# Mutating a helical minibinder against a cupin domain protein

The target is a cupin type-1 domain-containing protein from Acidobacteriota, or possibly one domain of it. Its binding site spans several strands and neighbouring loops, mixing nonpolar and charged side chains.

Target sequence: MEKMALVTMMLMAVPLMAASPAEVSIWTAAELKAQGEKLVPKMSEKKVASERLATYGNHLTMIAHREADGEAEIHETQADFFFVQSGTATLVFGGEVPGAKTTAPNERRGPSIKGGERKTLSPGDVVHIPARIPHQLLVPAGKEFTYFVIKVDTP

Starting binder, 64 residues: MKKNKKDYEKLAEFFNDFAINYAIRMPDKEKLFEMAKKSAKDYMPELKDSIKEYDDELKKIVLQ

The two are predicted to dock like this:
Amino acid sequence: MEKMALVTMMLMAVPLMAASPAEVSIWTAAELKAQGEKLVPKMSEKKVASERLATYGNHLTMIAHREADGEAEIHETQADFFFVQSGTATLVFGGEVPGAKTTAPNERRGPSIKGGERKTLSPGDVVHIPARIPHQLLVPAGKEFTYFVIKVDTP
Amino acid sequence: MKKNKKDYEKLAEFFNDFAINYAIRMPDKEKLFEMAKKSAKDYMPELKDSIKEYDDELKKIVLQ
């Protein structure tokens, strides 16, 4: 790998100065509820929508809303934290993802998980999913699940 | 040319996932979009024409 590419990345990182109090981000419970509601008309045909809220040095925040089962997901370079805002879902995690395909760099997806564990998630629950752990959120038709997410880079 | 909604849904998903994965490392959103287009052409070469067709819509996803 060329040293010029490394130097270029170092120069692009120079504007990332030490944080100040003006950079504190606060999302109140009411604001997160409103943000989740704004996602409903934005859902794709897969009945999912999300929006990035802020990007920081090694992590970002987002809000997500689902009204149907998601795909099985594997994030090769990012850990997930979910903070359940409303609704319920079954989280399936671990196991294997038969037929998993790379759908974007560092992202693999498949239709389901074989094996693994299951947990029902409810408002107020917090989940940490390490990078590379398969996971899938199951949301029955006619139901919804809205959650705040922190994604953290795993170098 | 007839717009293909299935192509757009696949591309929108790809561009959103790409942006989530790389926004931290590439805060220049215009450059991020160019990187996402290059990657999409590599991963889904059969959608090359649709990437061009939906350029404006896909850009909005990344610049969000």
């Amino acid at each position: 790998m060329e040293k010029m590419a490394l130097v270029t990345m170092m120069l692009m990182a120079v504007p990332l100065m030490a944080a100040s109090p003006a950079e504190v981000s606060i999302w109140t419970a009411a604001e997160l509820k409103a943000q989740g509601e704004k996602l409903v008309p934005k859902m794709s045909e897969k009945k999912v929508a999300s929006e990035r809220l802020a990007t920081y040095g090694n992590h970002l925040t987002m809000i997500a809303h689902r009204e149907a089962d998601g795909e099985a997901e594997i994030h090769e370079t990012q850990a997930d934290f979910f903070f359940v805002q409303s609704g319920t879902a079954t989280l399936v995690f671990g196991g294997e993802v038969p037929g998993a395909k790379t759908t974007a760099p560092n992202e693999r997806r498949g239709p389901s998980i074989k094996g693994g564990e299951r947990k029902t998630l409810s408002p107020g629950d917090v989940v940490h999913i390490p990078a590379r752990i398969p996971h899938q959120l199951l949301v029955p038709a006619g139901k919804e699940f809205t959650y705040f997410v922190i994604k953290v880079d795993t170098p | 040319m007839k717009k293909n909604k299935k192509d757009y849904e696949k591309l929108a998903e790809f561009f959103n996932d790409f942006a989530i994965n790389y926004a931290i490392r590439m805060p220049d959103k215009e450059k991020l979009f160019e990187m996402a287009k290059k990657s999409a052409k590599d991963y889904m070469p059969e959608l090359k024409d649709s990437i061009k067709e939906y350029d404006d819509e896909l850009k909005k996803i990344v610049l969000q």

The binder makes most of its contacts through helix 1, which reaches target residues including R52, M62, P105, K151 and D153. All structures and binding changes here are predictions rather than measurements. Each variant is built on, and compared with, the best design so far, called the working design.

## 1. A19S

Binder A19, in helix 1, only grazes target R52. Computed binding goes down with serine, and the variant cannot be placed reliably on the target. So faint a contact does not explain the loss, and the starting design stays.

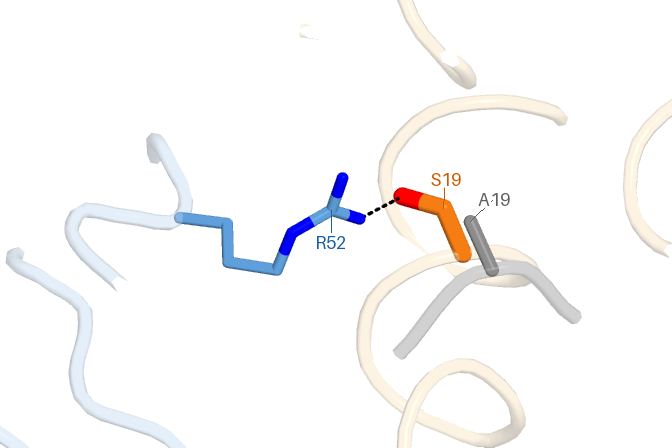
A19S beside target R52, with the old side chain in gray, the new one in orange and the target in blue. The close-ups each come from a single predicted structure, whose polar contacts are dashed; the text counts only contacts that most of the models share.

## 2. Y22Q

Binder Y22, in helix 1, rests against target P105 and hydrogen bonds to N106. Glutamine makes a better predicted binder, which becomes the working design.

Q22 still lies against P105 and now hydrogen bonds to its backbone, which the slimmer, flexible amide may reach more easily. Other contacts shift too: binder N16 gains a hydrogen bond to the target's S50 backbone, while binder I20 loses its backbone bond to Q78.

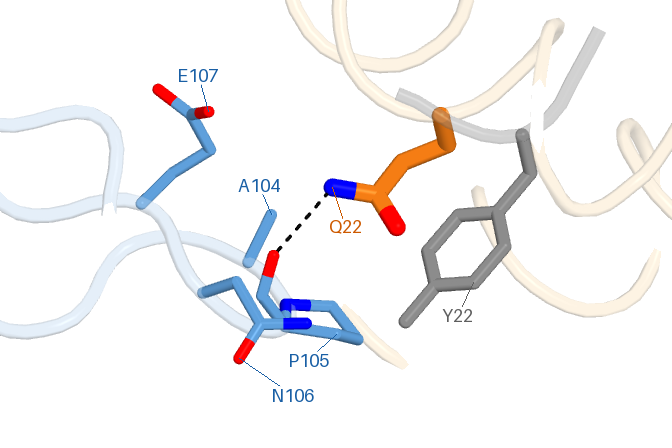
Y22Q with target A104, P105, N106 and E107.

## 3. F18W

In helix 1, binder F18 lies against target A104 and P105. Computed binding is essentially unchanged with tryptophan, so F18 stays. W18 meets the same residues, suggesting that this loop accepts a larger ring but offers it nothing extra.

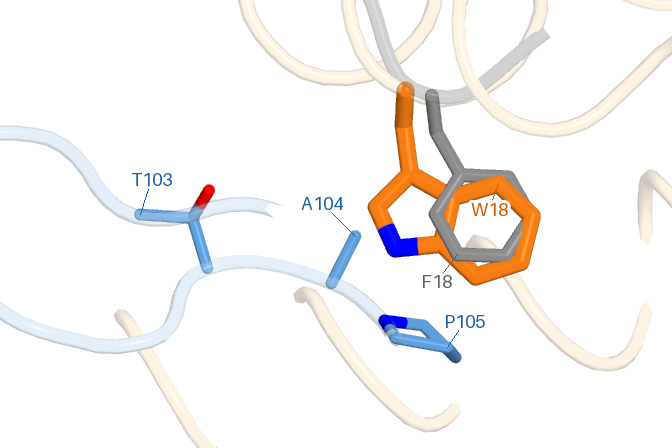
F18W with target T103, A104 and P105.

## 4. E13A and F14M

These helix 1 neighbours change together: binder E13 leans on target K46, and F14 brushes T103. Computed binding drops sharply, and both mutations are discarded. No dependable binding mode emerges. Losing an acidic side chain near a lysine could matter, as could losing the ring, but the effects cannot be separated.

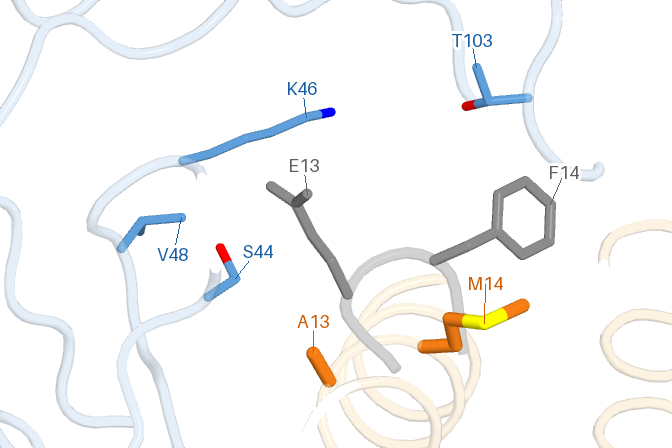
E13A and F14M with target S44, K46, V48 and T103.

## 5. F18M

Methionine replaces the binder ring that sits against target A104 and P105. The variant is a far poorer predicted binder and is set aside, its position on the target uncertain. Since tryptophan is tolerated, a flat, rigid side chain may matter more here than hydrophobicity alone.

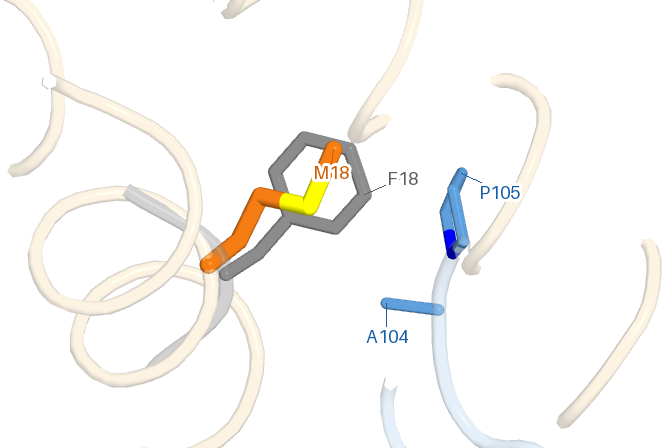
F18M laid onto the earlier design's pose, with target A104 and P105.

## 6. L32W

Binder L32, in helix 2, makes only glancing contact with target R52. With tryptophan, computed binding falls steeply, so leucine stays. There is no trustworthy complex to inspect, but the bulky indole might crowd the interface or the binder's own helices.

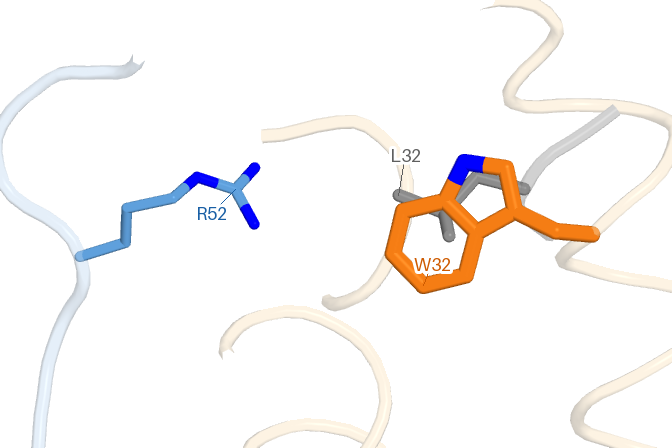
L32W beside target R52.

## 7. F18H

Binder F18, still against target A104 and P105, now becomes histidine. Computed binding goes up, and H18 joins the working design.

H18 touches those residues only lightly. Elsewhere, binder E13 gains contact with target S44 and binder I20 with L60, while binder V62 loses its backbone hydrogen bond to R52. A smaller ring may let the helix settle differently while keeping the flat shape that methionine lacks.

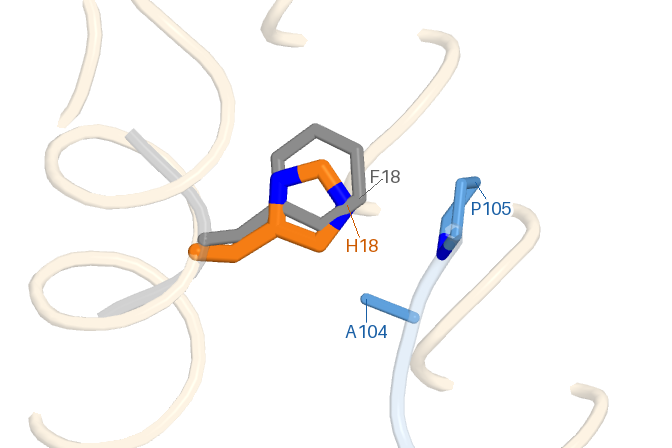
F18H with target A104 and P105.

## 8. A19G and Q22T

Binder A19 skims target R52, while Q22 contacts P105 and hydrogen bonds to its backbone. Together the mutations give a much poorer predicted binder with no well-defined placement, and neither is kept. Glycine could loosen helix 1, and threonine may be too short for the hydrogen bond; either or both could be responsible.

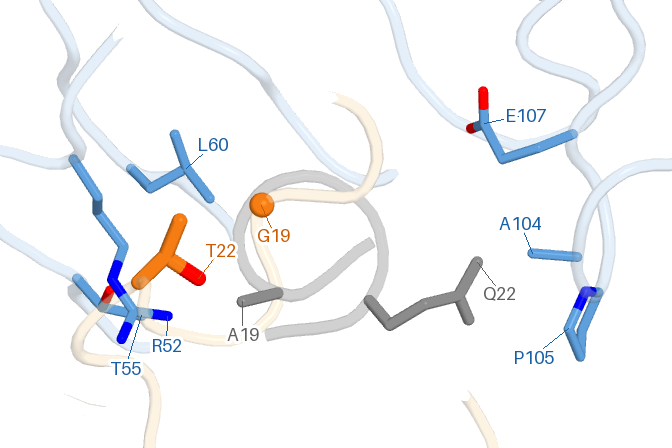
A19G and Q22T laid onto the earlier design's pose, with target residues including R52, A104 and P105.

## 9. A19S and K52D

Binder A19 is at the edge of contact with target R52, and the binder's own K52, in helix 3, has no lasting target contact. This pair raises computed binding, and both mutations are carried forward.

S19 still only grazes R52 and D52 finds no steady partner, though binder I20 gains contact with target S50. The mutated residues' contacts do not explain the gain. A19S alone was unfavorable in the starting design, but positions 18 and 22 have since changed, so K52D cannot simply take the credit.

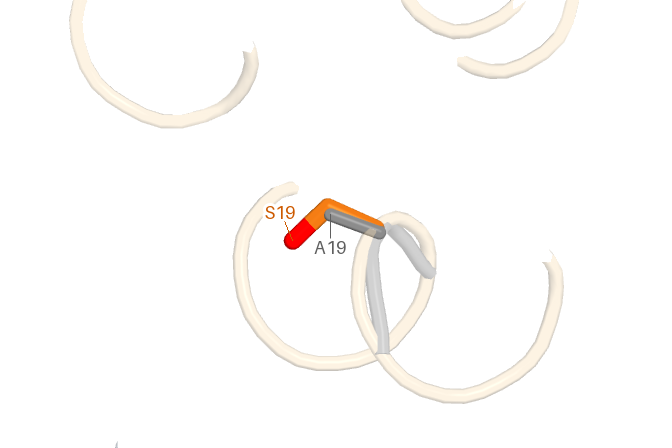
A19S, with no target residue close enough to be drawn.

## 10. E9D and A23V

In helix 1, binder E9 sits near the similarly charged target E45, and A23 rests on R52. Computed binding holds about level, and the working design is unchanged. D9 keeps the same charge pairing, V23 contacts target T55 instead, and binder I20 loses S50 and E51. Gains and losses may cancel.

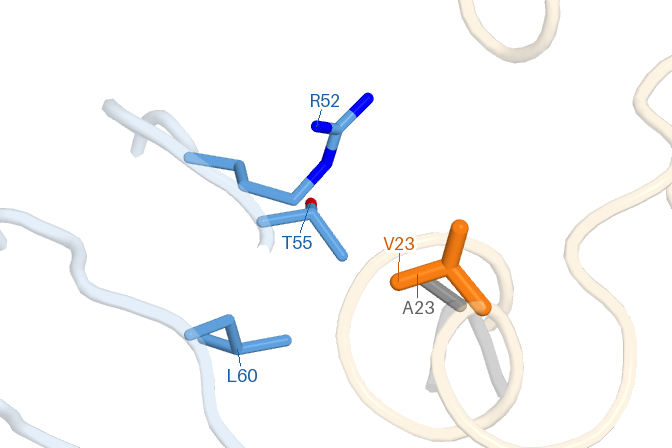
A23V with target R52, T55 and L60.

## 11. I20Y and S39I

Binder I20 nestles among target S50, E51, L60, M62 and K151, while S39 in helix 2 meets A104. The result is a far poorer predicted binder, and it is dropped. No convincing complex is modelled. Tyrosine may overfill the space that isoleucine occupies, although extra bulk at position 39 could also be at fault.

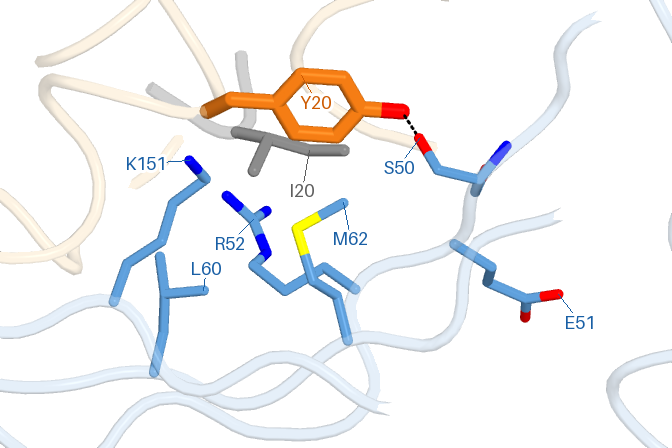
I20Y with target S50, E51, R52, L60, M62 and K151.

## 12. I24G

Late in helix 1, binder I24 fits against target N58, H59, L60 and D153. Computed binding goes far down with glycine, so I24 stays. The variant has no clear docking position, plausibly because glycine both removes the packing surface and makes the helix more flexible.

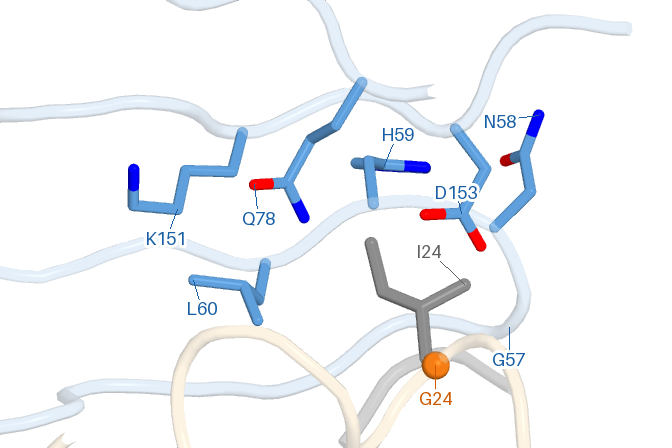
I24G with target residues including N58, H59, L60 and D153.

## 13. N16S

Binder N16, in helix 1, hydrogen bonds to both the backbone and side chain of target S50. Serine gives a poorer predicted binder and is not adopted. S16 scarcely reaches S50, and binder I20 loses contact with target E51. Serine is polar too, but seems too short to bridge this gap.

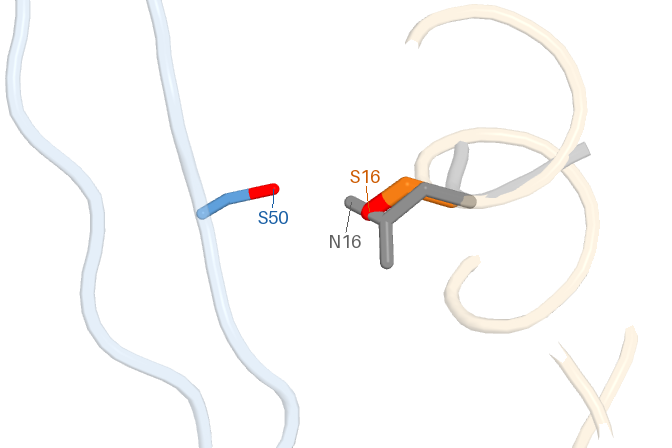
N16S beside target S50.

## 14. Y43W

From helix 2, binder Y43 lies against target K101 and T103. Tryptophan sends computed binding down by a wide margin, so tyrosine is retained.

W43 keeps both partners, and binder V62 regains its backbone hydrogen bond to R52. However, binder I20 loses target S50 and L60, and binder S39 loses A104. The larger ring may shift the binder at the expense of packing elsewhere.

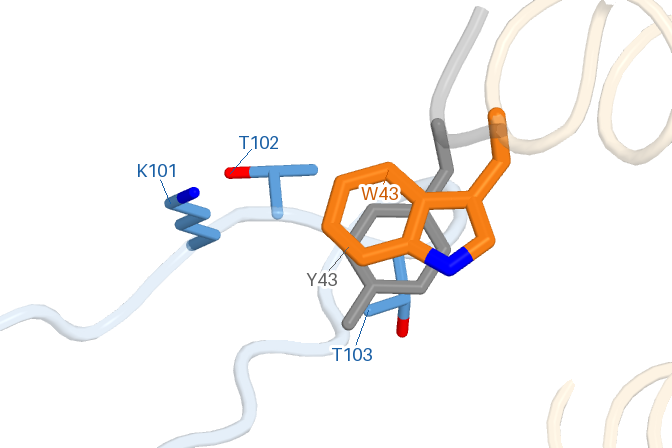
Y43W with target K101, T102 and T103.

## 15. R25E

Binder R25, in helix 1, contacts target T77, forms a salt bridge with D153 and hydrogen bonds to the T154 backbone. Reversing its charge yields a much poorer predicted binder, which is rejected. Its placement is unresolved, but glutamate would probably be repelled by D153 and could not donate the hydrogen bond.

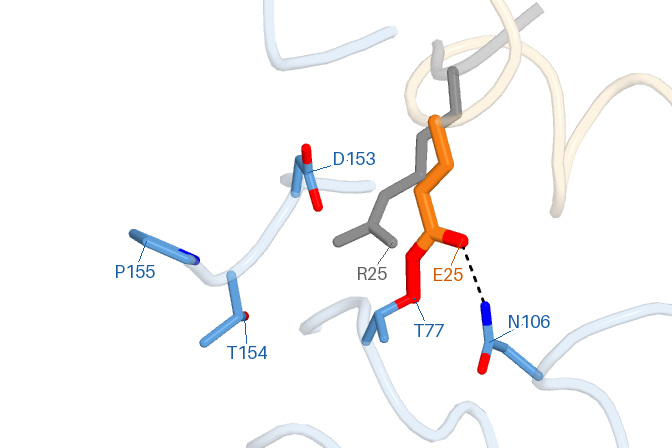
R25E with target T77, N106, D153, T154 and P155.

## 16. R25K

Lysine keeps the positive charge where binder R25 meets target T77, D153 and the T154 backbone. Computed binding goes down, and arginine stays. K25 preserves the salt bridge and hydrogen bonds to T77, but lacks the T154 bond and arginine's packing. The milder loss than with glutamate suggests that charge supplies part of the benefit, with the broad guanidinium group adding more.

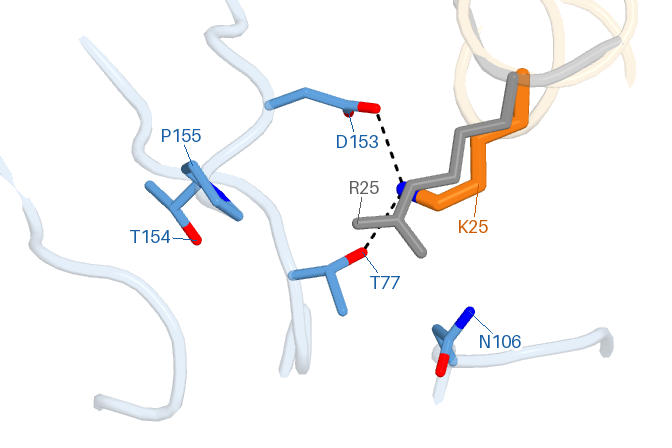
R25K with target T77, N106, D153, T154 and P155.

## The resulting design

The best design is variant 9, a far better predicted binder than the start, with a confidently modelled interface. It carries F18H, A19S, Y22Q and K52D.

Final sequence: MKKNKKDYEKLAEFFNDHSINQAIRMPDKEKLFEMAKKSAKDYMPELKDSIDEYDDELKKIVLQ

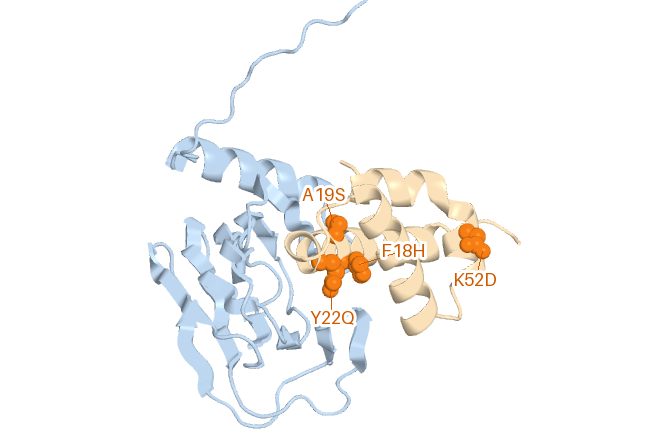
The final complex, with the target in pale blue, the binder in pale orange and side chains that differ from the start as orange spheres.

## What this target wants from a binder

The predictions favor an interface carried by helix 1. Binder I20 and I24 supply aliphatic packing around target L60. Around them, polar side chains need enough reach to meet the target's backbone: asparagine at 16 for S50, glutamine at 22 for P105, and arginine at 25 for T154 and the charge of D153. Along the target's K101 to P105 stretch, the preference is for a ring at binder position 18, with histidine the best tried, and tyrosine over tryptophan at 43.

The predictions argue against a negative charge at binder position 25, glycine at 24, serine at 16, methionine at 18, and tryptophan at 32 or 43. E13A with F14M, A19G with Q22T, and I20Y with S39I are also disfavored, but only as pairs, so the case for isoleucine at 20 rests partly on its modelled contacts. Likewise, A19S and K52D are supported only together, in a binder that already has H18 and Q22.